Scientist: The target is the chemotaxis protein CheX from Cohnella: MTTQHIDPFLESASSILGMFQFAPQIGESTKQEKPLTGKEIITVIGVTGHLRGQVYTGMSTDDALRIVSGMMGGASVTEFDDMALSAISELANMICGNAAIHLSQTGVTLDISPPTVITGSGIGVMASKMNMTSVPIHMDGMDGLEICLALEV
The starting nanobody is: EVQLQASGGGLVQAGGSLRLSCAASGSEGSRLTMAWYRQSPGKERELVAKSLVVRPYYADSVKGRFTISNDAAKNTVDLQMNSLKPEDTAVYYCNANVLVVSPFGARQWDVWGQGTQVTVSS

A model of the two together, with the target as the first chain:
């Protein structure tokens, strides 16, 4: 079940966001056919090895800017520019890399791809042949970050 | 610098219980994910239990018998081992995966405590 394998990604996201001095709170897991609804900034990282699929992170533009600002020590970040893109890409990479290490310690070895960032409005994410588990991570009065693990059936 | 001090091992008859405890110090500026591993003679070290915020991880061989718990205020992680079997005989090691982040990436590494012997007699 994908719910078991998402736990290291949630732990990783919580740890990393906490280290940037956010107050992450892991929300309720849902099985969804249309995860990431309303998210304008979406990262995608491919997963291969003992598990096959993708890891998504999603956030609104406003929340992405607030996250980047916190990562940069509180610096003002008002537009989702190349620097913000790079910071969000690195955040996704850190979350997945750290999670992969924890999974490896349980005997689940995987490789992750470099992150791809997709921006827009009204983005739909659908994967008809995958089990998808989605969990929101809320922070500091913002909706925060949605983590979605999509694994091949 | 993170340091781990483990305690609680010993000799026990099959069906008995033991509680292992591990205390961490020197963890300022980092995040710890704590775990228990074990190693039998001639075998590789294996993960027994890992303390995750969402839900603890347990190796299949110990599920339902072992419970990991942590006390963040004391920086300790305990392993309650019930219904012990001779197959559980091993040196048990406390582990902390240390995480440090910056805007440019993360660094992480493992820190190990001294092993404590658990022996389960028939």
């Amino acid at each position: 079940m994908t719910t078991q394998h998402i736990d290291p990604f949630l732990e990783s996201a919580s740890s990393i966001l906490g280290m940037f001095q956010f107050a992450p709170q892991i929300g309720e897991s849902t099985k969804q056919e249309k995860p990431l609804t309303g998210k304008e900034i979406i990262t995608v990282i491919g997963v291969t090895g003992h598990l096959r699929g993708q890891v998504y992170t999603g956030m609104s533009t406003d929340d992405a800017l607030r996250i980047v600002s916190g990562m940069m020590g509180g610096a003002s970040v008002t537009e989702f520019d190349d620097m913000a893109l790079s910071a969000i890409s690195e955040l996704a990479n850190m979350i997945c890399g750290n999670a992969a290490i924890h999974l490896s310690q349980t005997g689940v070895t995987l490789d992750i791809s470099p992150p791809t960032v997709i921006t827009g409005s009204g983005i739909g994410v659908m994967a008809s042949k995958m089990n998808m588990t989605s969990v929101p991570i809320h922070m500091d009065g913002m909706d925060g970050l949605e983590i979605c693990l999509a694994l091949e059936v | 610098e993170v340091q781990l001090q483990a305690s609680g091992g010993g000799l026990v008859q099959a069906g008995g219980s033991l509680r292992l405890s591990c205390a961490a110090s020197g963890s300022e500026g980092s995040r710890l994910t704590m775990a228990w591993y074990r190693q039998s003679p001639g075998k590789e070290r294996e993960l027994v239990a890992k303390s995750l915020v969402v839900r603890p991880y347990y190796a299949d061989s110990v599920k339902g018998r072992f419970t990991i718990s942590n006390d963040a205020a004391k920086n300790t992680v305990d392993l309650q081992m019930n219904s012990l079997k001779p197959e559980d005989t091993a040196v048990y090691y406390c582990n902390a995966n240390v995480l440090v982040v910056s805007p440019f990436g993360a660094r992480q590494w493992d820190v190990w405590g001294q092993g404590t012997q658990v022996t389960v007699s028939s």
How does it sit, numbering each chain sequentially?

Colleague: It lies across a largely helical face. In CDR1 and CDR2, R31 and R55 form salt bridges with target E11 and D7, while K50 hydrogen-bonds to target H102 and Q105. CDR3 covers a hydrophobic patch that includes target I16, M19, F20 and M72. All structures and effects on binding here are computed, not measured.

Scientist: What does P103F do in CDR3?

Colleague: It is predicted to destabilize the complex, so the baseline stays. The proline rests against target M72, and with phenylalanine the binder has no reliable placement. Proline's compact, rigid ring may suit this loop.

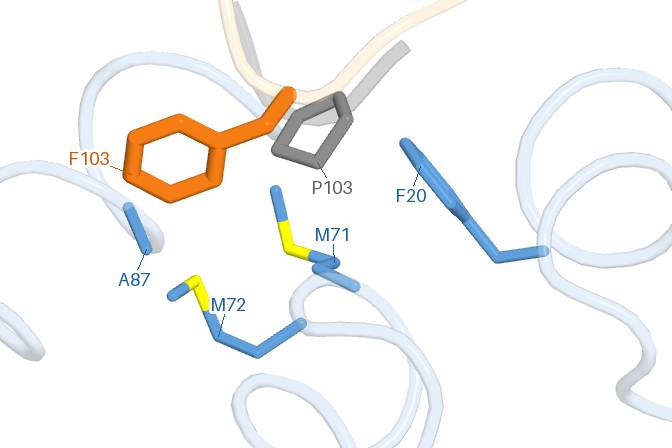
P103F near target F20, M71, M72 and A87, with the old side chain gray, the new one orange and target residues blue. Only one of the repeated predictions is pictured each time, with dashes for its possible hydrogen bonds; the text goes by what most predictions agree on, which may be fewer bonds.

Scientist: And L52H in CDR2?

Colleague: That is a large predicted loss and is discarded. Leucine lies against target E11, but the histidine candidate cannot be positioned with confidence. A rigid ring may be hard to accommodate there.

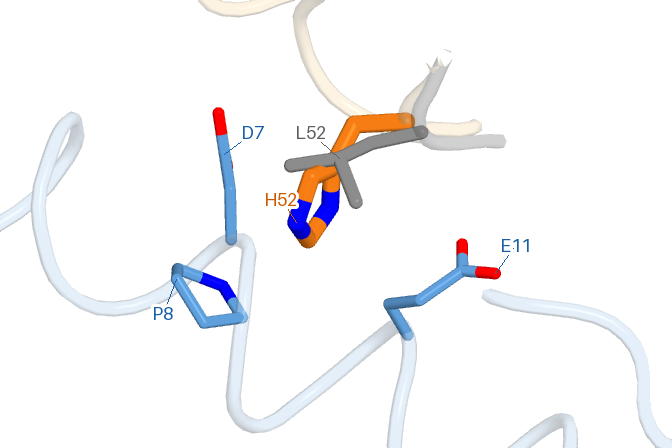
L52H laid onto the earlier pose, near target D7, P8 and E11.

Scientist: What about R31H in CDR1?

Colleague: Predicted binding is stronger, and this becomes the baseline. Histidine gives up the salt bridge to target E11, but hydrogen-bonds to target S15 and still touches S15 and M19. Binder V54 also gains a backbone hydrogen bond to E11, while binder Q108 loses some packing. A shorter polar group seems to fit this helix better.

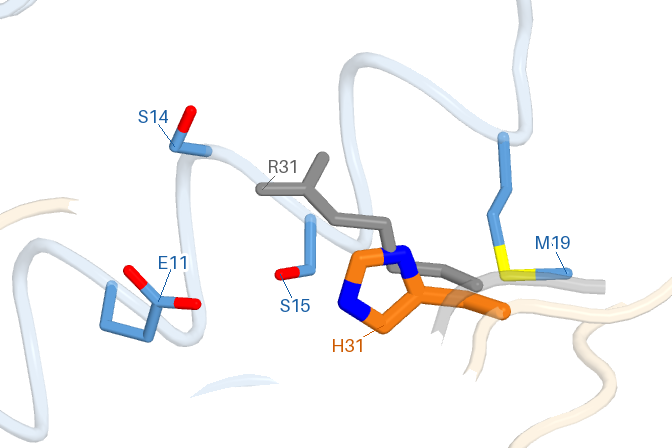
R31H with target E11, S14, S15 and M19.

Scientist: How do V53A, Y57V and S102N fare together?

Colleague: They bring a predicted loss and are dropped. Alanine keeps the backbone hydrogen bond to target E11 but loses valine's packing, and V57 only grazes target T106, where tyrosine rested. Binder position 102 stays peripheral. Shrinking two contacting side chains may outweigh the packing gained elsewhere.

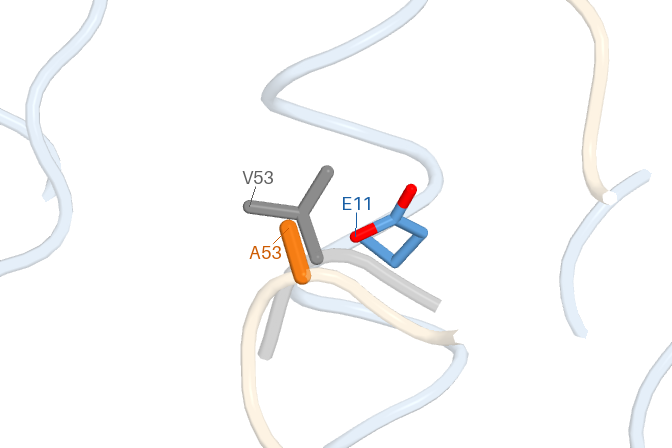
V53A beside target E11.

Scientist: And S30V, L52G and N97L?

Colleague: The trio is predicted to stabilize the complex and joins the baseline. In CDR3, L97 reaches target I101 as well as H102, which asparagine already touched. Glycine nearly abandons target E11, and position 30 still only brushes target M19. The added hydrophobic contact is a plausible cause, but no mutation is isolated.

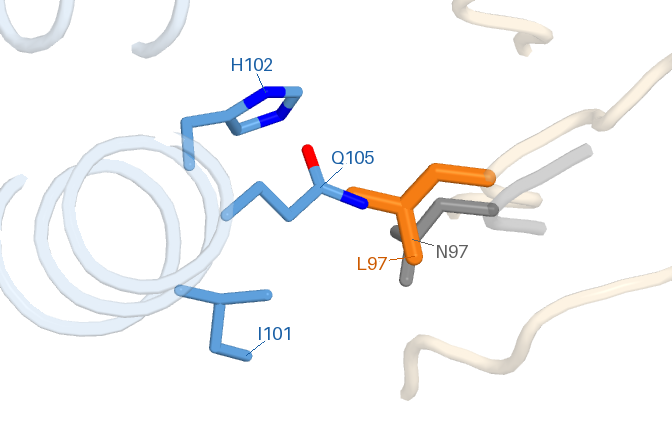
N97L with target I101, H102 and Q105.

Scientist: What happens with Q108L in CDR3?

Colleague: It is predicted to be very damaging, so glutamine stays. Its amide hydrogen-bonds to target N98, and it also touches target I101. Leucine cannot make that bond, which may be why no dependable pose emerges.

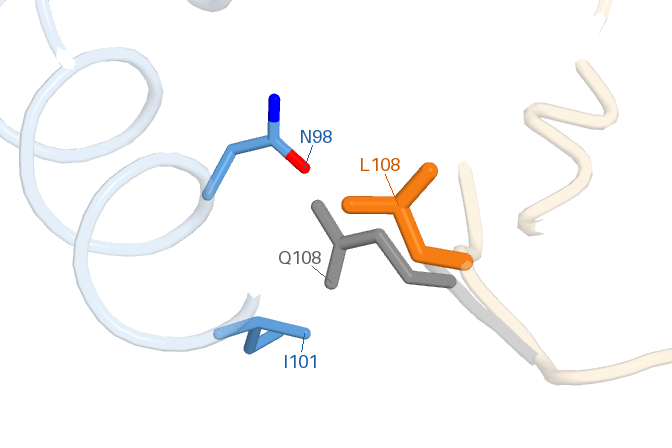
Q108L laid onto the earlier pose, near target N98 and I101.

Scientist: What does P103F do on the current baseline?

Colleague: Predicted binding is much weaker, and proline is retained. It now touches target F20 and M72, whereas phenylalanine meets target M71, M72 and A87. Reaching farther apparently does not compensate for losing F20 or proline's restraint on the loop.

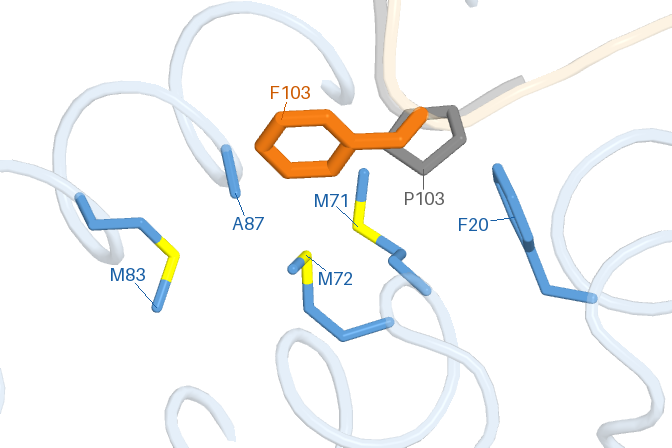
P103F among target F20, M71, M72, M83 and A87.

Scientist: How about T33V, G52A and F104L?

Colleague: They give a large predicted loss and are set aside. In the baseline, T33 sits against target H102, while G52 and F104 only skim target E11 and E90. The candidate's placement is uncertain, so the blame cannot be divided.

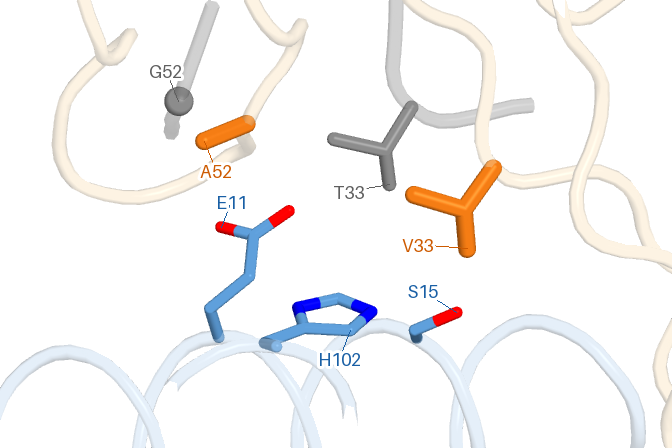
T33V and G52A with target E11, S15 and H102.

Scientist: And T33G in CDR1?

Colleague: It is predicted to destabilize the complex severely and is not kept. Glycine removes the side chain that meets target H102, and no trustworthy pose remains. Threonine may supply both packing and local rigidity.

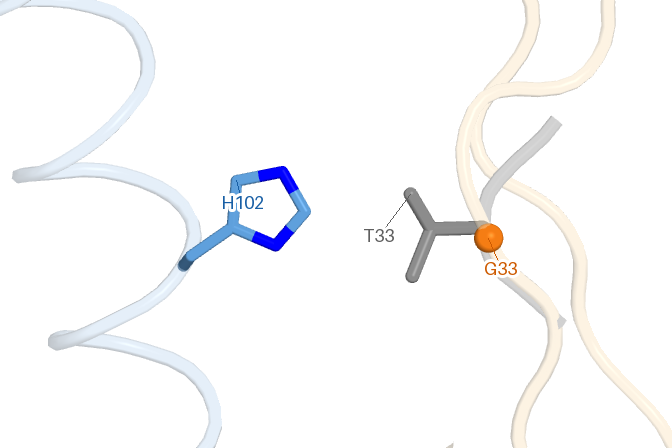
T33G laid onto the earlier pose, beside target H102.

Scientist: What comes of H31R, G52L and L97N?

Colleague: Predicted binding is far weaker, so the baseline holds. These restore three starting residues. Leucine regains contact with target E11, but the hydrogen bond to target S15 and the packing against target I101 disappear, and arginine does not recover its salt bridge. That supports H31, G52 and L97 as a set.

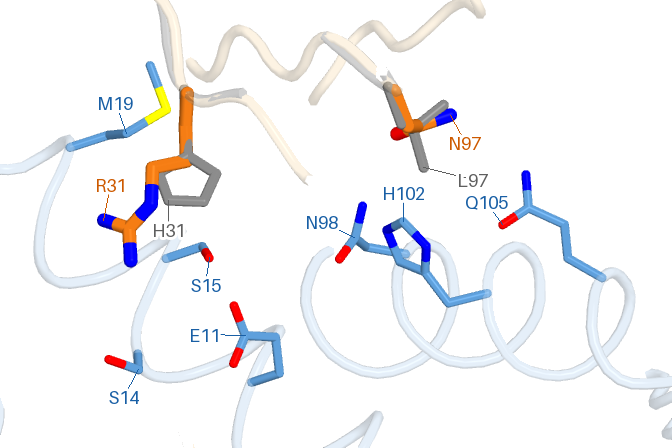
H31R and L97N with target E11, S15, M19 and H102.

Scientist: What about F104Y in CDR3?

Colleague: It is predicted to be highly damaging and is left behind. Phenylalanine hardly reaches target E90, yet adding a hydroxyl leaves the binding mode unresolved. The contacts do not explain this.

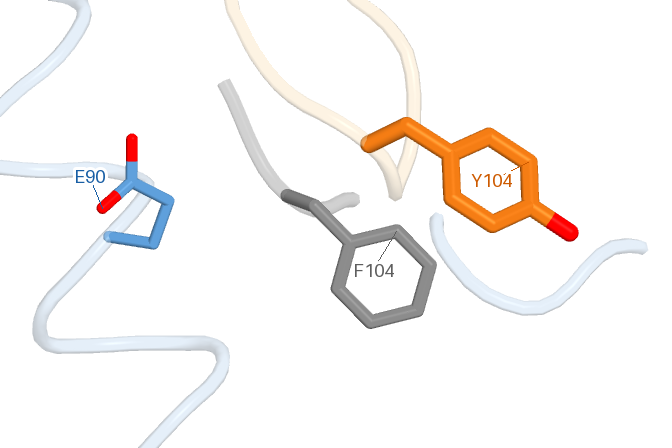
F104Y laid onto the earlier pose, near target E90.

Scientist: And V53E in CDR2?

Colleague: That is a large predicted gain and makes a new baseline. Glutamate keeps the backbone hydrogen bond to target E11, adds packing against it and hydrogen-bonds to target S14, although binder V101 loses touch with target M94. Reaching the serine hydroxyl probably outweighs any repulsion between the two glutamates.

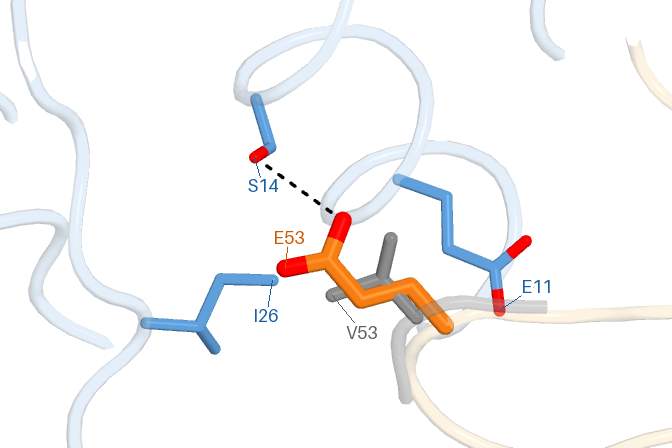
V53E with target E11, S14 and I26.

Scientist: How do T33Q, K50V and R55Q do?

Colleague: They are predicted to destabilize the complex greatly and are rejected. The binder adopts a different pose, with Q33 leaving target H102 to hydrogen-bond to target S15 and N98. Gone are K50's hydrogen bonds to target H102 and Q105 and R55's salt bridge to target D7. Those long, basic side chains may help fix the orientation.

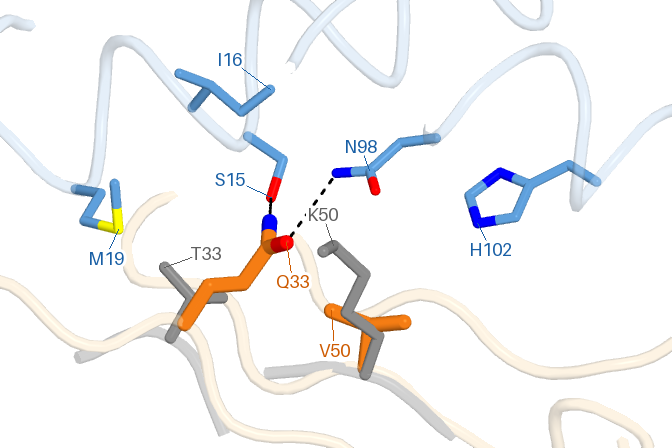
T33Q and K50V, with the old binder laid onto the new pose, near target S15, N98 and H102.

Scientist: What about E53I, G105S and D110K?

Colleague: Predicted binding is much weaker, and none is adopted. Isoleucine preserves the contacts with target E11 but cannot hydrogen-bond to target S14, and binder P103 loses target F20. The two CDR3 mutations lie at the interface's edge. The missing bond is a likely contributor, though they could matter too.

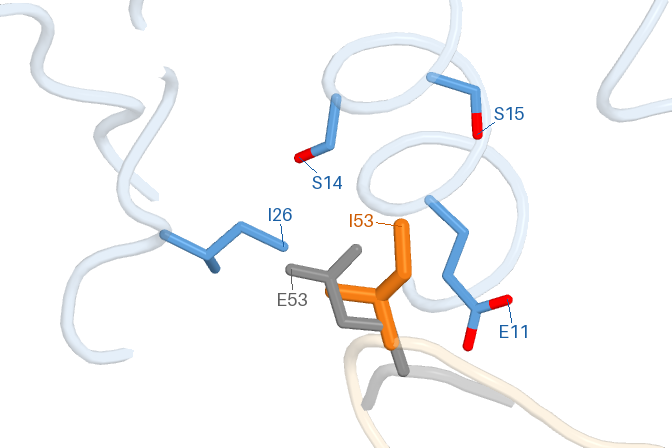
E53I with target E11, S14, S15 and I26.

Scientist: And Y57K in CDR2?

Colleague: It produces a large predicted loss, so tyrosine remains. The ring lies against target T106, and the lysine candidate has no convincing pose. A flexible, charged chain probably cannot replace that broad surface.

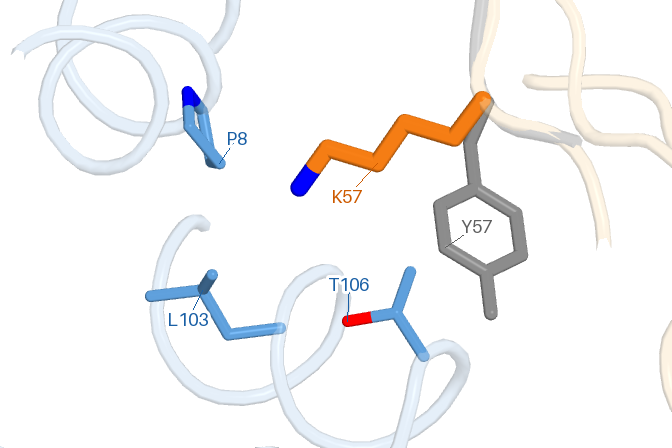
Y57K laid onto the earlier pose, near target P8, L103 and T106.

Scientist: What of L97I, V101I and Q108R?

Colleague: Together they are predicted to be severely damaging, and the baseline is unchanged. They alter CDR3 residues that meet target I101 and H102, the patch of target I16, M19 and F20, and target N98, respectively. Different branching or extra bulk may spoil the fit, but without a reliable pose the cause stays open.

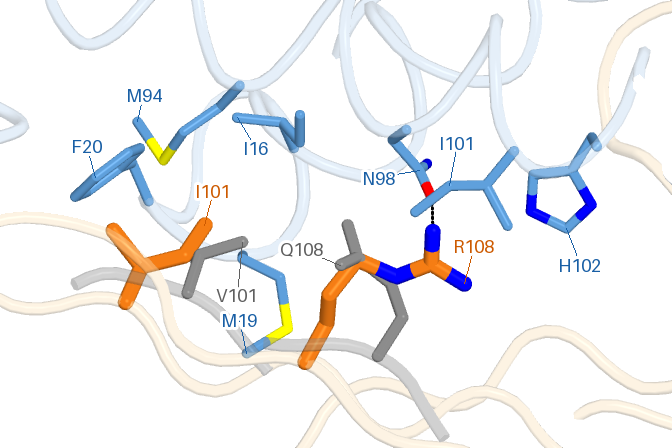
V101I and Q108R with target I16, M19, F20, N98 and I101.

Scientist: How do V30Y, H31Q and V101M fare?

Colleague: They are a large predicted loss and go no further. Tyrosine finds no lasting contact, and glutamine loses both target M19 and the hydrogen bond to target S15. Methionine trades target I16 for M94, while binder L47, L99 and P103 each lose a contact. The damage appears to be spread across the interface.

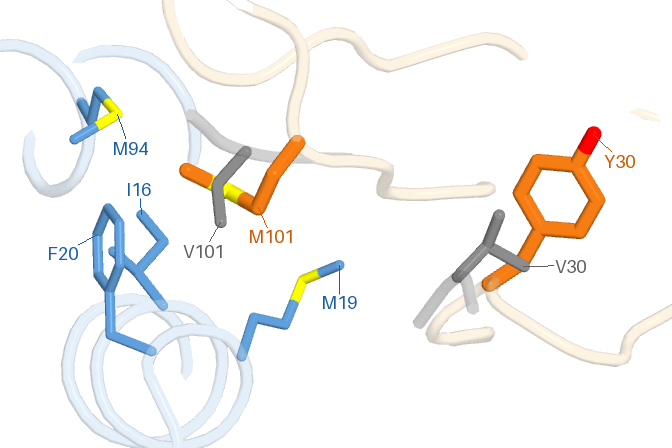
V101M and V30Y with target I16, M19, F20 and M94.

Scientist: And G52Y, E53L and Q108E?

Colleague: Predicted binding is far weaker, so these are dropped. The candidate cannot be placed reliably. Tyrosine adds bulk near target E11, leucine cannot hydrogen-bond to target S14, and glutamate puts a charge beside target N98. Any of these could contribute.

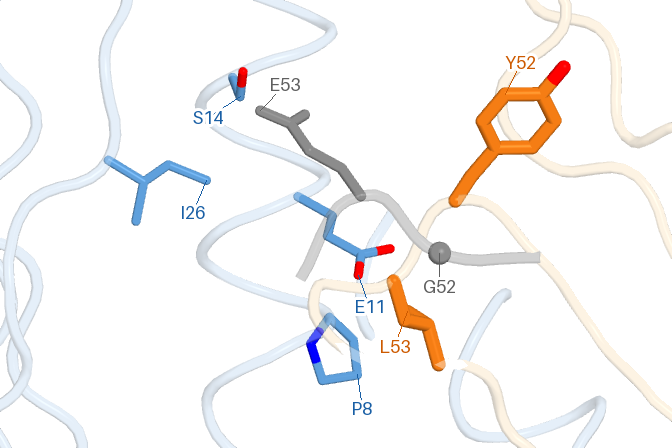
E53L and G52Y laid onto the earlier pose, near target P8, E11, S14 and I26.

Scientist: Which design comes out best overall?

Colleague: The one carrying S30V, R31H, L52G, V53E and N97L. Its predicted binding is much stronger than the start's, with a confidently modelled interface.
Its sequence is: EVQLQASGGGLVQAGGSLRLSCAASGSEGVHLTMAWYRQSPGKERELVAKSGEVRPYYADSVKGRFTISNDAAKNTVDLQMNSLKPEDTAVYYCNALVLVVSPFGARQWDVWGQGTQVTVSS

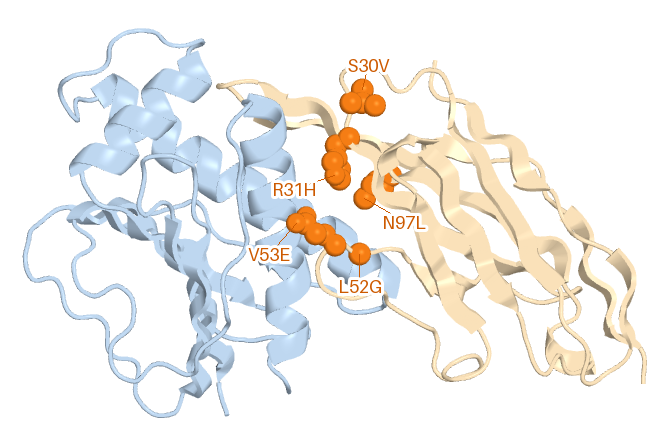
The final complex, with the target pale blue, the binder pale orange and side chains that differ from the start as orange spheres.

Scientist: So what does this target want from a binder?

Colleague: Along the target helix from D7 to M19, the predictions favor well-placed polar groups: binder H31 for target S15, E53 for S14 and R55 for D7, with the CDR2 backbone bonding to E11. Across the neighboring target helix, they favor binder Q108's amide for target N98, K50 for H102 and Q105, T33 against H102 and Y57's ring against T106.

The hydrophobic contacts suit modest side chains, with binder L97 against target I101, V101 over I16, M19 and F20, and P103 against F20 and M72. Support for K50, R55, L97 and V101 comes only from combined mutations.

The predictions argue against aromatic rings at binder positions 52 and 103, glycine at 33, lysine at 57, tyrosine at 104, and trading the hydrogen-bonding side chains at 53 or 108 for hydrophobic ones.